The surface this binder covers is a long, mostly helical face of a WXG100 family type VII secretion target from Ilumatobacter sp., possibly one domain of a larger protein. Aliphatic and aromatic side chains run along it, bordered by polar and charged ones. The binder is a 94-residue minibinder with two helices. Every structure and outcome here is a model's prediction, untested by experiment.

Target sequence: MANFTGMDIPAVRNLSKQLKGRADEIQTISQQLTSQLDSTPWKGPDRQQFHGEWNGRYRQALNTVVQGLEQASQTAQRNADEQEQASSR

Starting binder: SEEEAEEEIEEIEEEIAELEKEIKKKFEKIEKKIEKQEKILEEIEKNPKKILKLLIKLGKVVSVLPDQVKDFHKVAEKLIKKFTKRAEKEEKLQ

Each mutant is made from, and compared with, the baseline, meaning the best design so far. Replacements are always in the binder, and target residues are identified as such.

We begin with L65Y, in helix 2, where the leucine only grazes target I26 and V65. If I had to sum up the prediction in a word, it'd be worse. The tyrosine leans on both residues, but binder Q37 loses its packing against target V65. The larger ring may gain contact at a neighbor's expense, and the starting design remains the baseline.

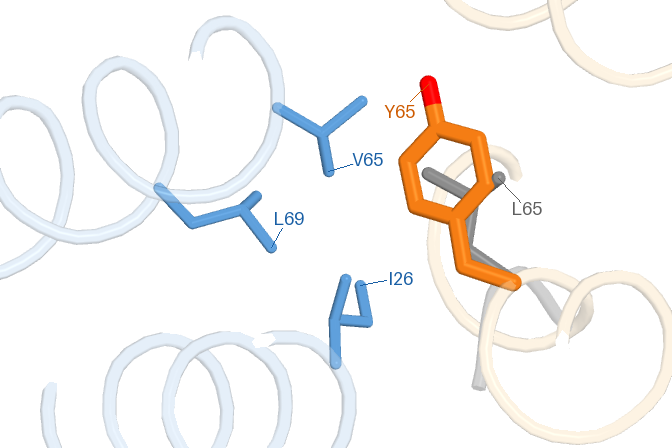
L65Y near target I26, V65 and L69, with the old side chain gray, the new one orange and target residues blue. Here and below, any dashes link polar atoms that lie close in one sampled model; the description keeps to bonds found in a majority of the models.

In L52W/I80E/A87L, the original helix 2 residues meet target V12, L37 and T40, and K43, respectively. For this mutant, binding probably deteriorates sharply. W52 spreads over target M7, D8, A11 and V12, while L87 keeps the old contact. E80 adds a hydrogen bond to target T40 and a salt bridge to R47. Stripping water from a carboxylate beside a leucine may cost more than these bonds repay, though the tryptophan could also be responsible.

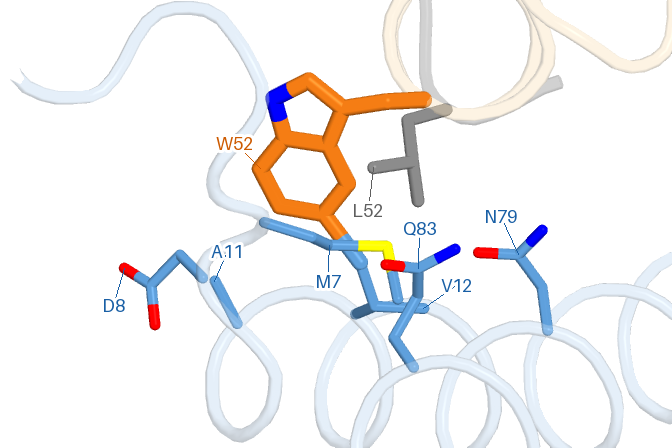
L52W with target M7, D8, A11 and V12.

S63G/R86K alters a serine that brushes target R22 and an arginine salt-bridged to target D46. Under this pair, predicted binding is worse. Both interactions survive, so the contacts offer no explanation. Glycine's flexibility may destabilize helix 2.

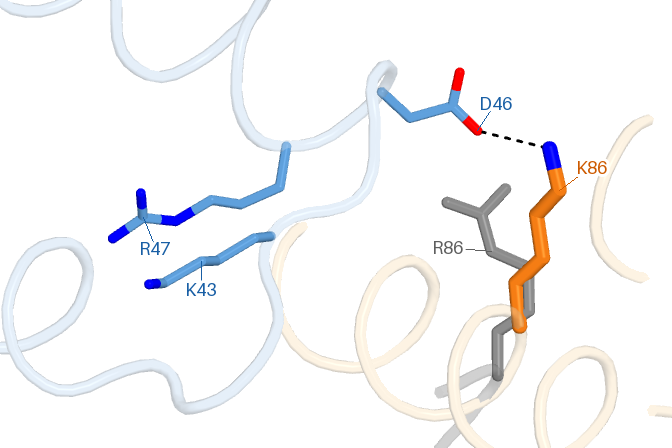
R86K beside target K43, D46 and R47.

Next is L52W/V69M/H73I. L52 touches target V12, and V69 sits against target I26, I29 and L62. H73 meets target I29, Q32 and L33 and hydrogen-bonds to Q36. Relative to the baseline, modelled binding deteriorates greatly. W52 and M69 reach additional residues, but I73 retains only target L33, and binder I23, Q37 and P66 all lose contacts. Added bulk may shift the helices, and isoleucine cannot supply the hydrogen bond. L52W has now appeared in both large setbacks, though never alone.

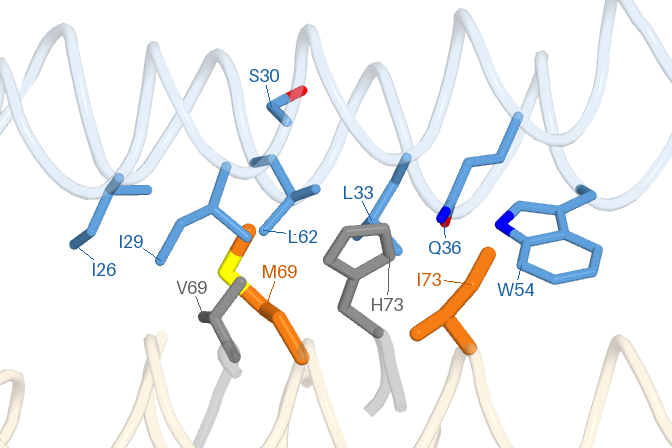
V69M and H73I among target I26, I29, L33, Q36 and L62.

V62Y/S63Y/R86E changes a valine resting on target L69, the serine near target R22 and the arginine paired with target D46. In a word, the prediction is worse. Y62 still meets target L69, Y63 finds no steady partner, and the D46 salt bridge disappears, although binder E90 forms one with target R47. Crowding at 62 and a negative charge near target D46 are both plausible causes.

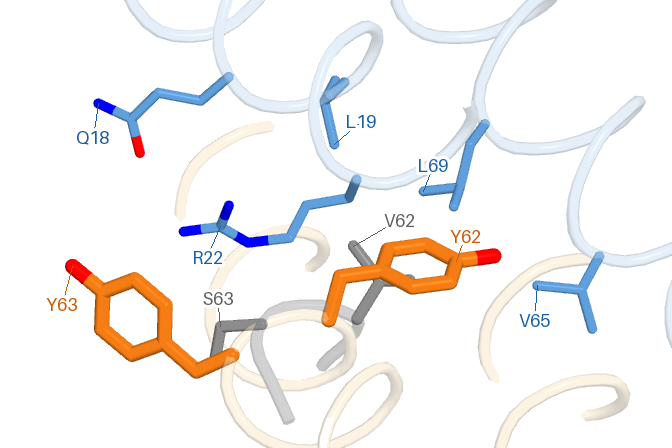
V62Y and S63Y near target Q18, L19, R22, V65 and L69.

V62A, on its own, shortens that same valine against target L69. For this mutant, binding probably improves, and it becomes the baseline. Alanine keeps the contact and adds target R22, while binder F27, L58 and P66 gain target R57, L69 and I26, respectively. The binder's contacts with target K43 are lost. A small, helix-favoring residue seems to let the surrounding surfaces settle closer, which would also fit the tyrosine result.

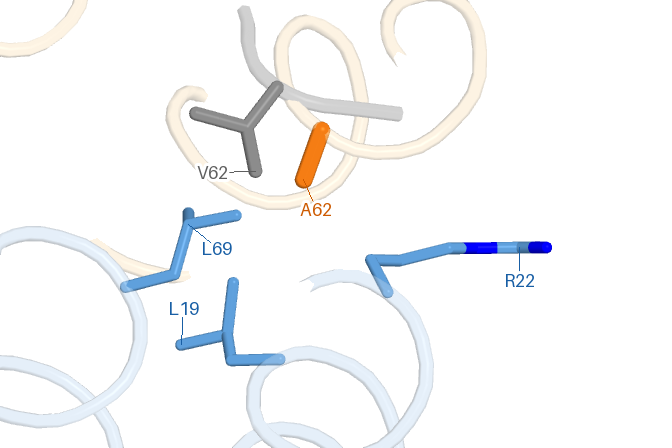
V62A with target L19, R22 and L69.

In E38G/L79Q/R86K, E38 on helix 1 skims target T64, L79 lies against target F50, and R86 pairs with target D46. Under these replacements, predicted binding is essentially unaffected. G38 and Q79 have no stable contacts, while K86 keeps the salt bridge. The lost contacts appear dispensable, and the tolerance of lysine casts suspicion on S63G in the earlier pair. The baseline stays.

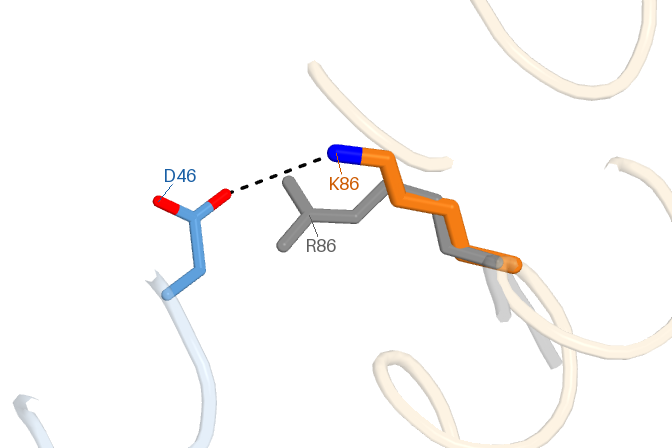
R86K and target D46.

S63A/I80F replaces the serine at the edge of target R22 and the isoleucine against target L37 and T40. Compared with the baseline, computed binding persists about unchanged. A63 remains peripheral. F80 covers target L33, Q36, L37 and F50, but binder F83 loses F50, so the rings may simply be trading contact. Neither replacement is kept at this stage.

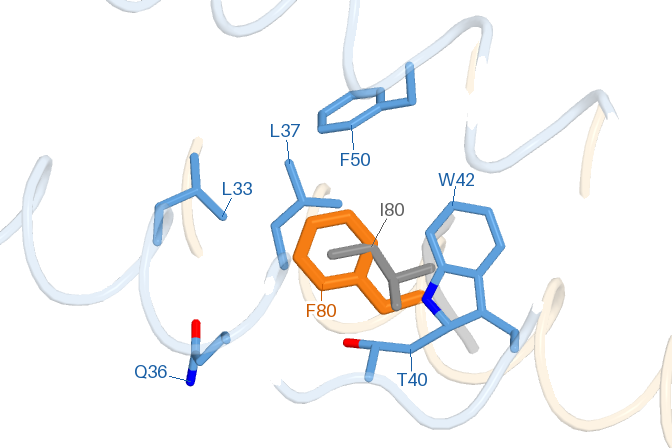
I80F among target L33, Q36, L37, T40 and F50.

In F27I/K70E, the helix 1 phenylalanine spans target R57, Y58 and A61, and the lysine lies along target I29. My one-word summary of the prediction is worse. I27 reaches only target Y58, and E70 hardly meets target I29. Binder Q37 also shifts its hydrogen bond from the backbone of target V65 to that of T64. Both new side chains have less reach, so thinner hydrophobic coverage is a likely cause.

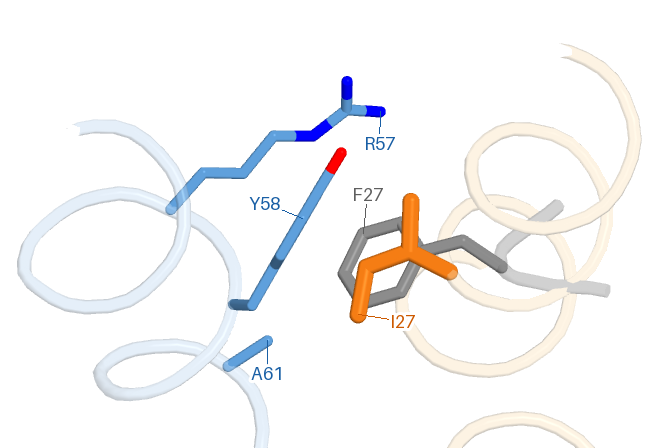
F27I beside target R57, Y58 and A61.

Q37I/V69T/F72L involves both helices. Q37 hydrogen-bonds to the backbone of target V65 and touches L69. Binder V69 meets target I26, I29 and L62, and F72 rests against target L33, W54 and Y58. For this mutant, binding probably deteriorates a great deal. I37 cannot make the hydrogen bond, T69 loses target I26, and L72 merely brushes target W54. A polar anchor and an aromatic cluster weaken together, and their shares of the loss cannot be separated.

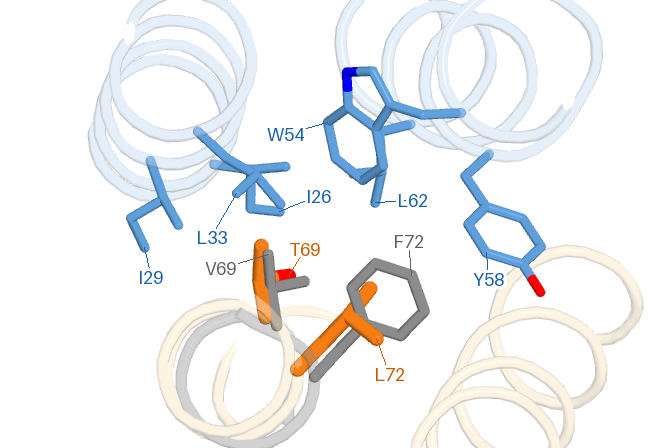
V69T and F72L among target I26, I29, L33, W54, Y58 and L62.

In E45K/I51M/E77Y, E45 grazes target Q71, I51 touches target N79, and E77 hydrogen-bonds to target Q36. Under this combination, modelled binding hardly changes. K45 has no steady contact, M51 adds target T75, and Y77 lies against target Q36 without the bond. Binder I23 and F83 lose some packing. These positions seem tolerant, unless gains and losses cancel, and the baseline stands.

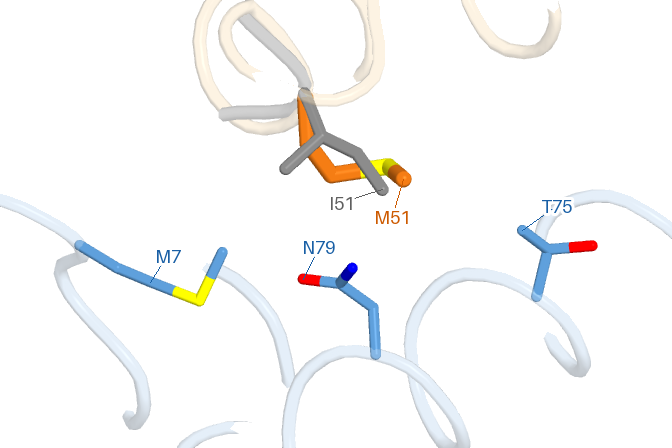
I51M near target M7, T75 and N79.

L55W/K70I changes a leucine against target A76 and the lysine along target I29. Relative to the baseline, predicted binding deteriorates severely. The model cannot place this mutant reliably, so its contacts are unknown. Tryptophan may be too large for the space at 55, but K70I cannot be cleared.

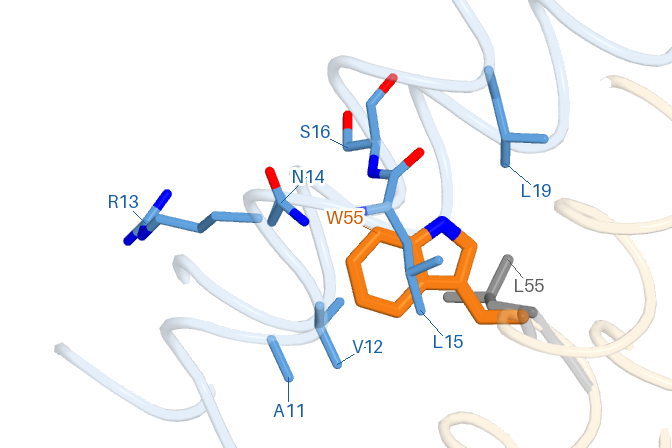
L55W, laid onto the earlier design's pose, near target A11, V12, L15 and L19.

In F27Y/E45L/F83N, F27 covers target R57, Y58 and A61, E45 skims target Q71, and F83 meets target W42, D46 and F50. Summed up briefly, the prediction is much worse. Y27 and L45 preserve the old contacts, while N83 keeps only target W42. Binder I80 and T84 gain contacts in the nearby target loop. Losing the ring at 83 is the most visible cost, although the added hydroxyl at 27 could also matter.

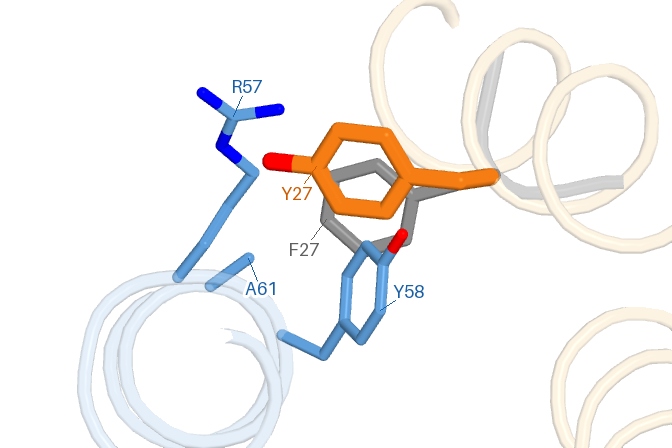
F27Y with target R57, Y58 and A61.

In I34A/G59E/H73Q, I34 lies against target A61 and V65, and G59 barely reaches target L19. H73 meets target I29 and L33 and hydrogen-bonds to Q36. For this mutant, binding probably improves, and the baseline takes all three replacements. A34 gives up most of its contact, while Q73 keeps the packing and bonds to target Q32 instead. E59 extends across target L15, Q18 and L19 and forms a salt bridge with R22. Filling the space left by glycine, with a complementary charge and a better helix former, is an attractive explanation, though nothing isolates it.

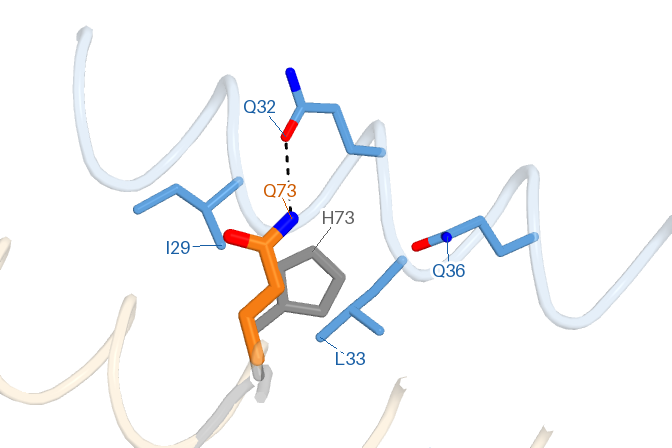
H73Q among target I29, Q32, L33 and Q36.

P66L/I80F alters a helix 2 proline against target R22, E25 and I26, and the isoleucine against target L37 and T40. Under this pair, predicted binding is better, giving a new baseline. L66 keeps the proline's partners, and F80 spans target L33, Q36, L37, T40 and F50. Binder R86 trades its salt bridge for contact with target W42, while V69 and K70 lose some packing. Leucine restores a backbone hydrogen-bond donor and may steady the helix. The earlier neutral mutant containing I80F points toward P66L, but the background has changed since then.

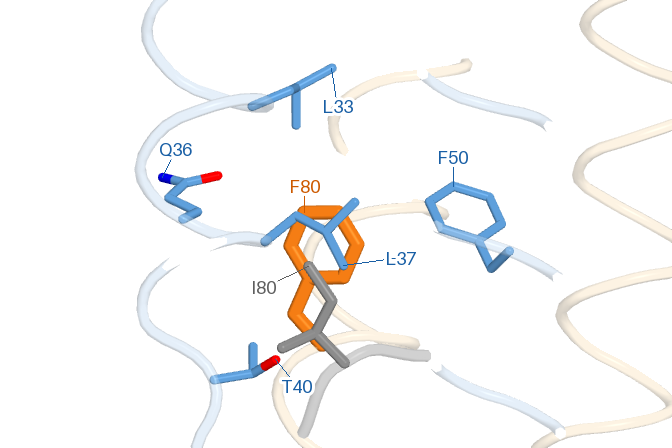
I80F with target L33, Q36, L37, T40 and F50.

I16F/E20I concerns helix 1, where both residues graze target D46 and E20 also brushes target F50. Against the baseline, computed binding stays about the same. F16 reaches target W42 and D46, while I20 has no steady partner. Extra contact at this edge appears to add little, and the pair is not kept.

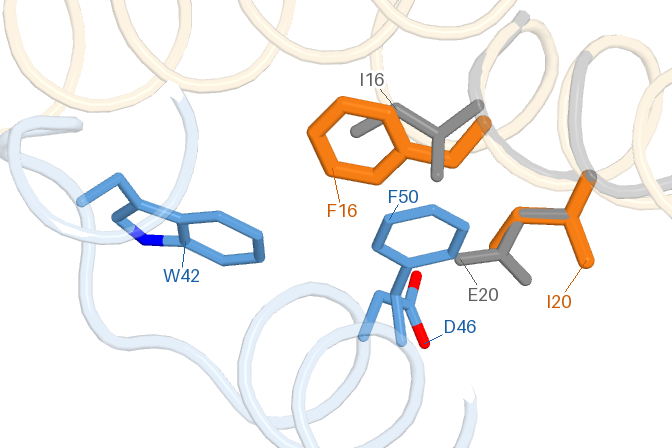
I16F and E20I near target W42, D46 and F50.

E20L replaces only that glutamate beside target D46 and F50. In a word, the prediction is neutral. Leucine settles against both and removes a negative charge near the aspartate, yet brings no clear benefit. The glutamate may have been exposed enough to water for repulsion to matter little. The baseline is unchanged.

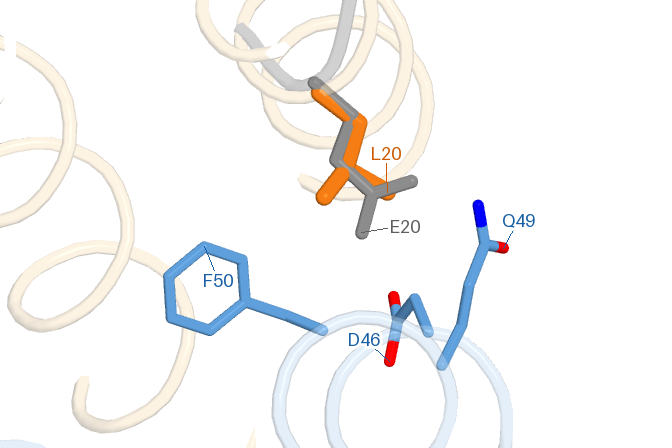
E20L beside target D46, Q49 and F50.

The best design therefore carries I34A/G59E/V62A/P66L/H73Q/I80F. It is predicted to bind far better than the start, with a confidently modelled interface.

Final binder: SEEEAEEEIEEIEEEIAELEKEIKKKFEKIEKKAEKQEKILEEIEKNPKKILKLLIKLEKVASVLLDQVKDFQKVAEKLFKKFTKRAEKEEKLQ

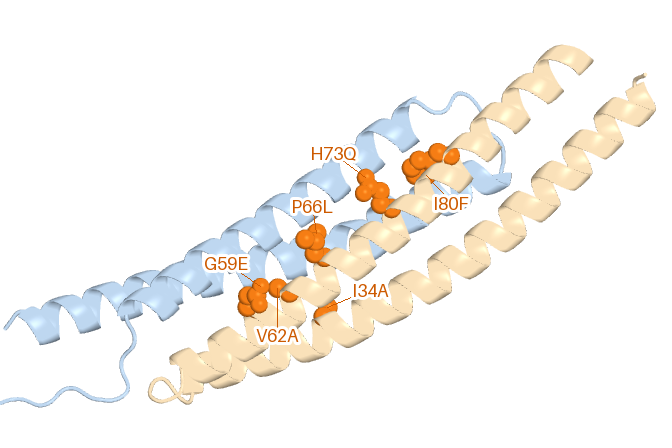
The final complex, with the target pale blue, the binder pale orange and side chains that differ from the start as orange spheres.

The predictions favor hydrophobic coverage sized to each part of this target. Aromatic binder residues suit its aromatic region: F27 by target Y58, F72 by W54 and Y58, F80 by L33 and F50, and F83 by W42. Its aliphatic stretch is served by leucines at binder 52, 55, 58 and 66, valine at 69, and alanine at 62, the only gain traced to a single replacement. The favored polar contacts join binder Q37 to the backbone of target V65, E59 to target R22, and Q73 to target Q32.

The predictions discourage tyrosine at binder 65 and, less certainly because those replacements came in groups, large rings at 52, 55 and 62, glycine at 63, charge at 80, and loss of the rings at 27, 72 and 83. Additional contacts alone do not ensure a predicted gain, whereas close fit and helix-friendly residues accompany each improvement.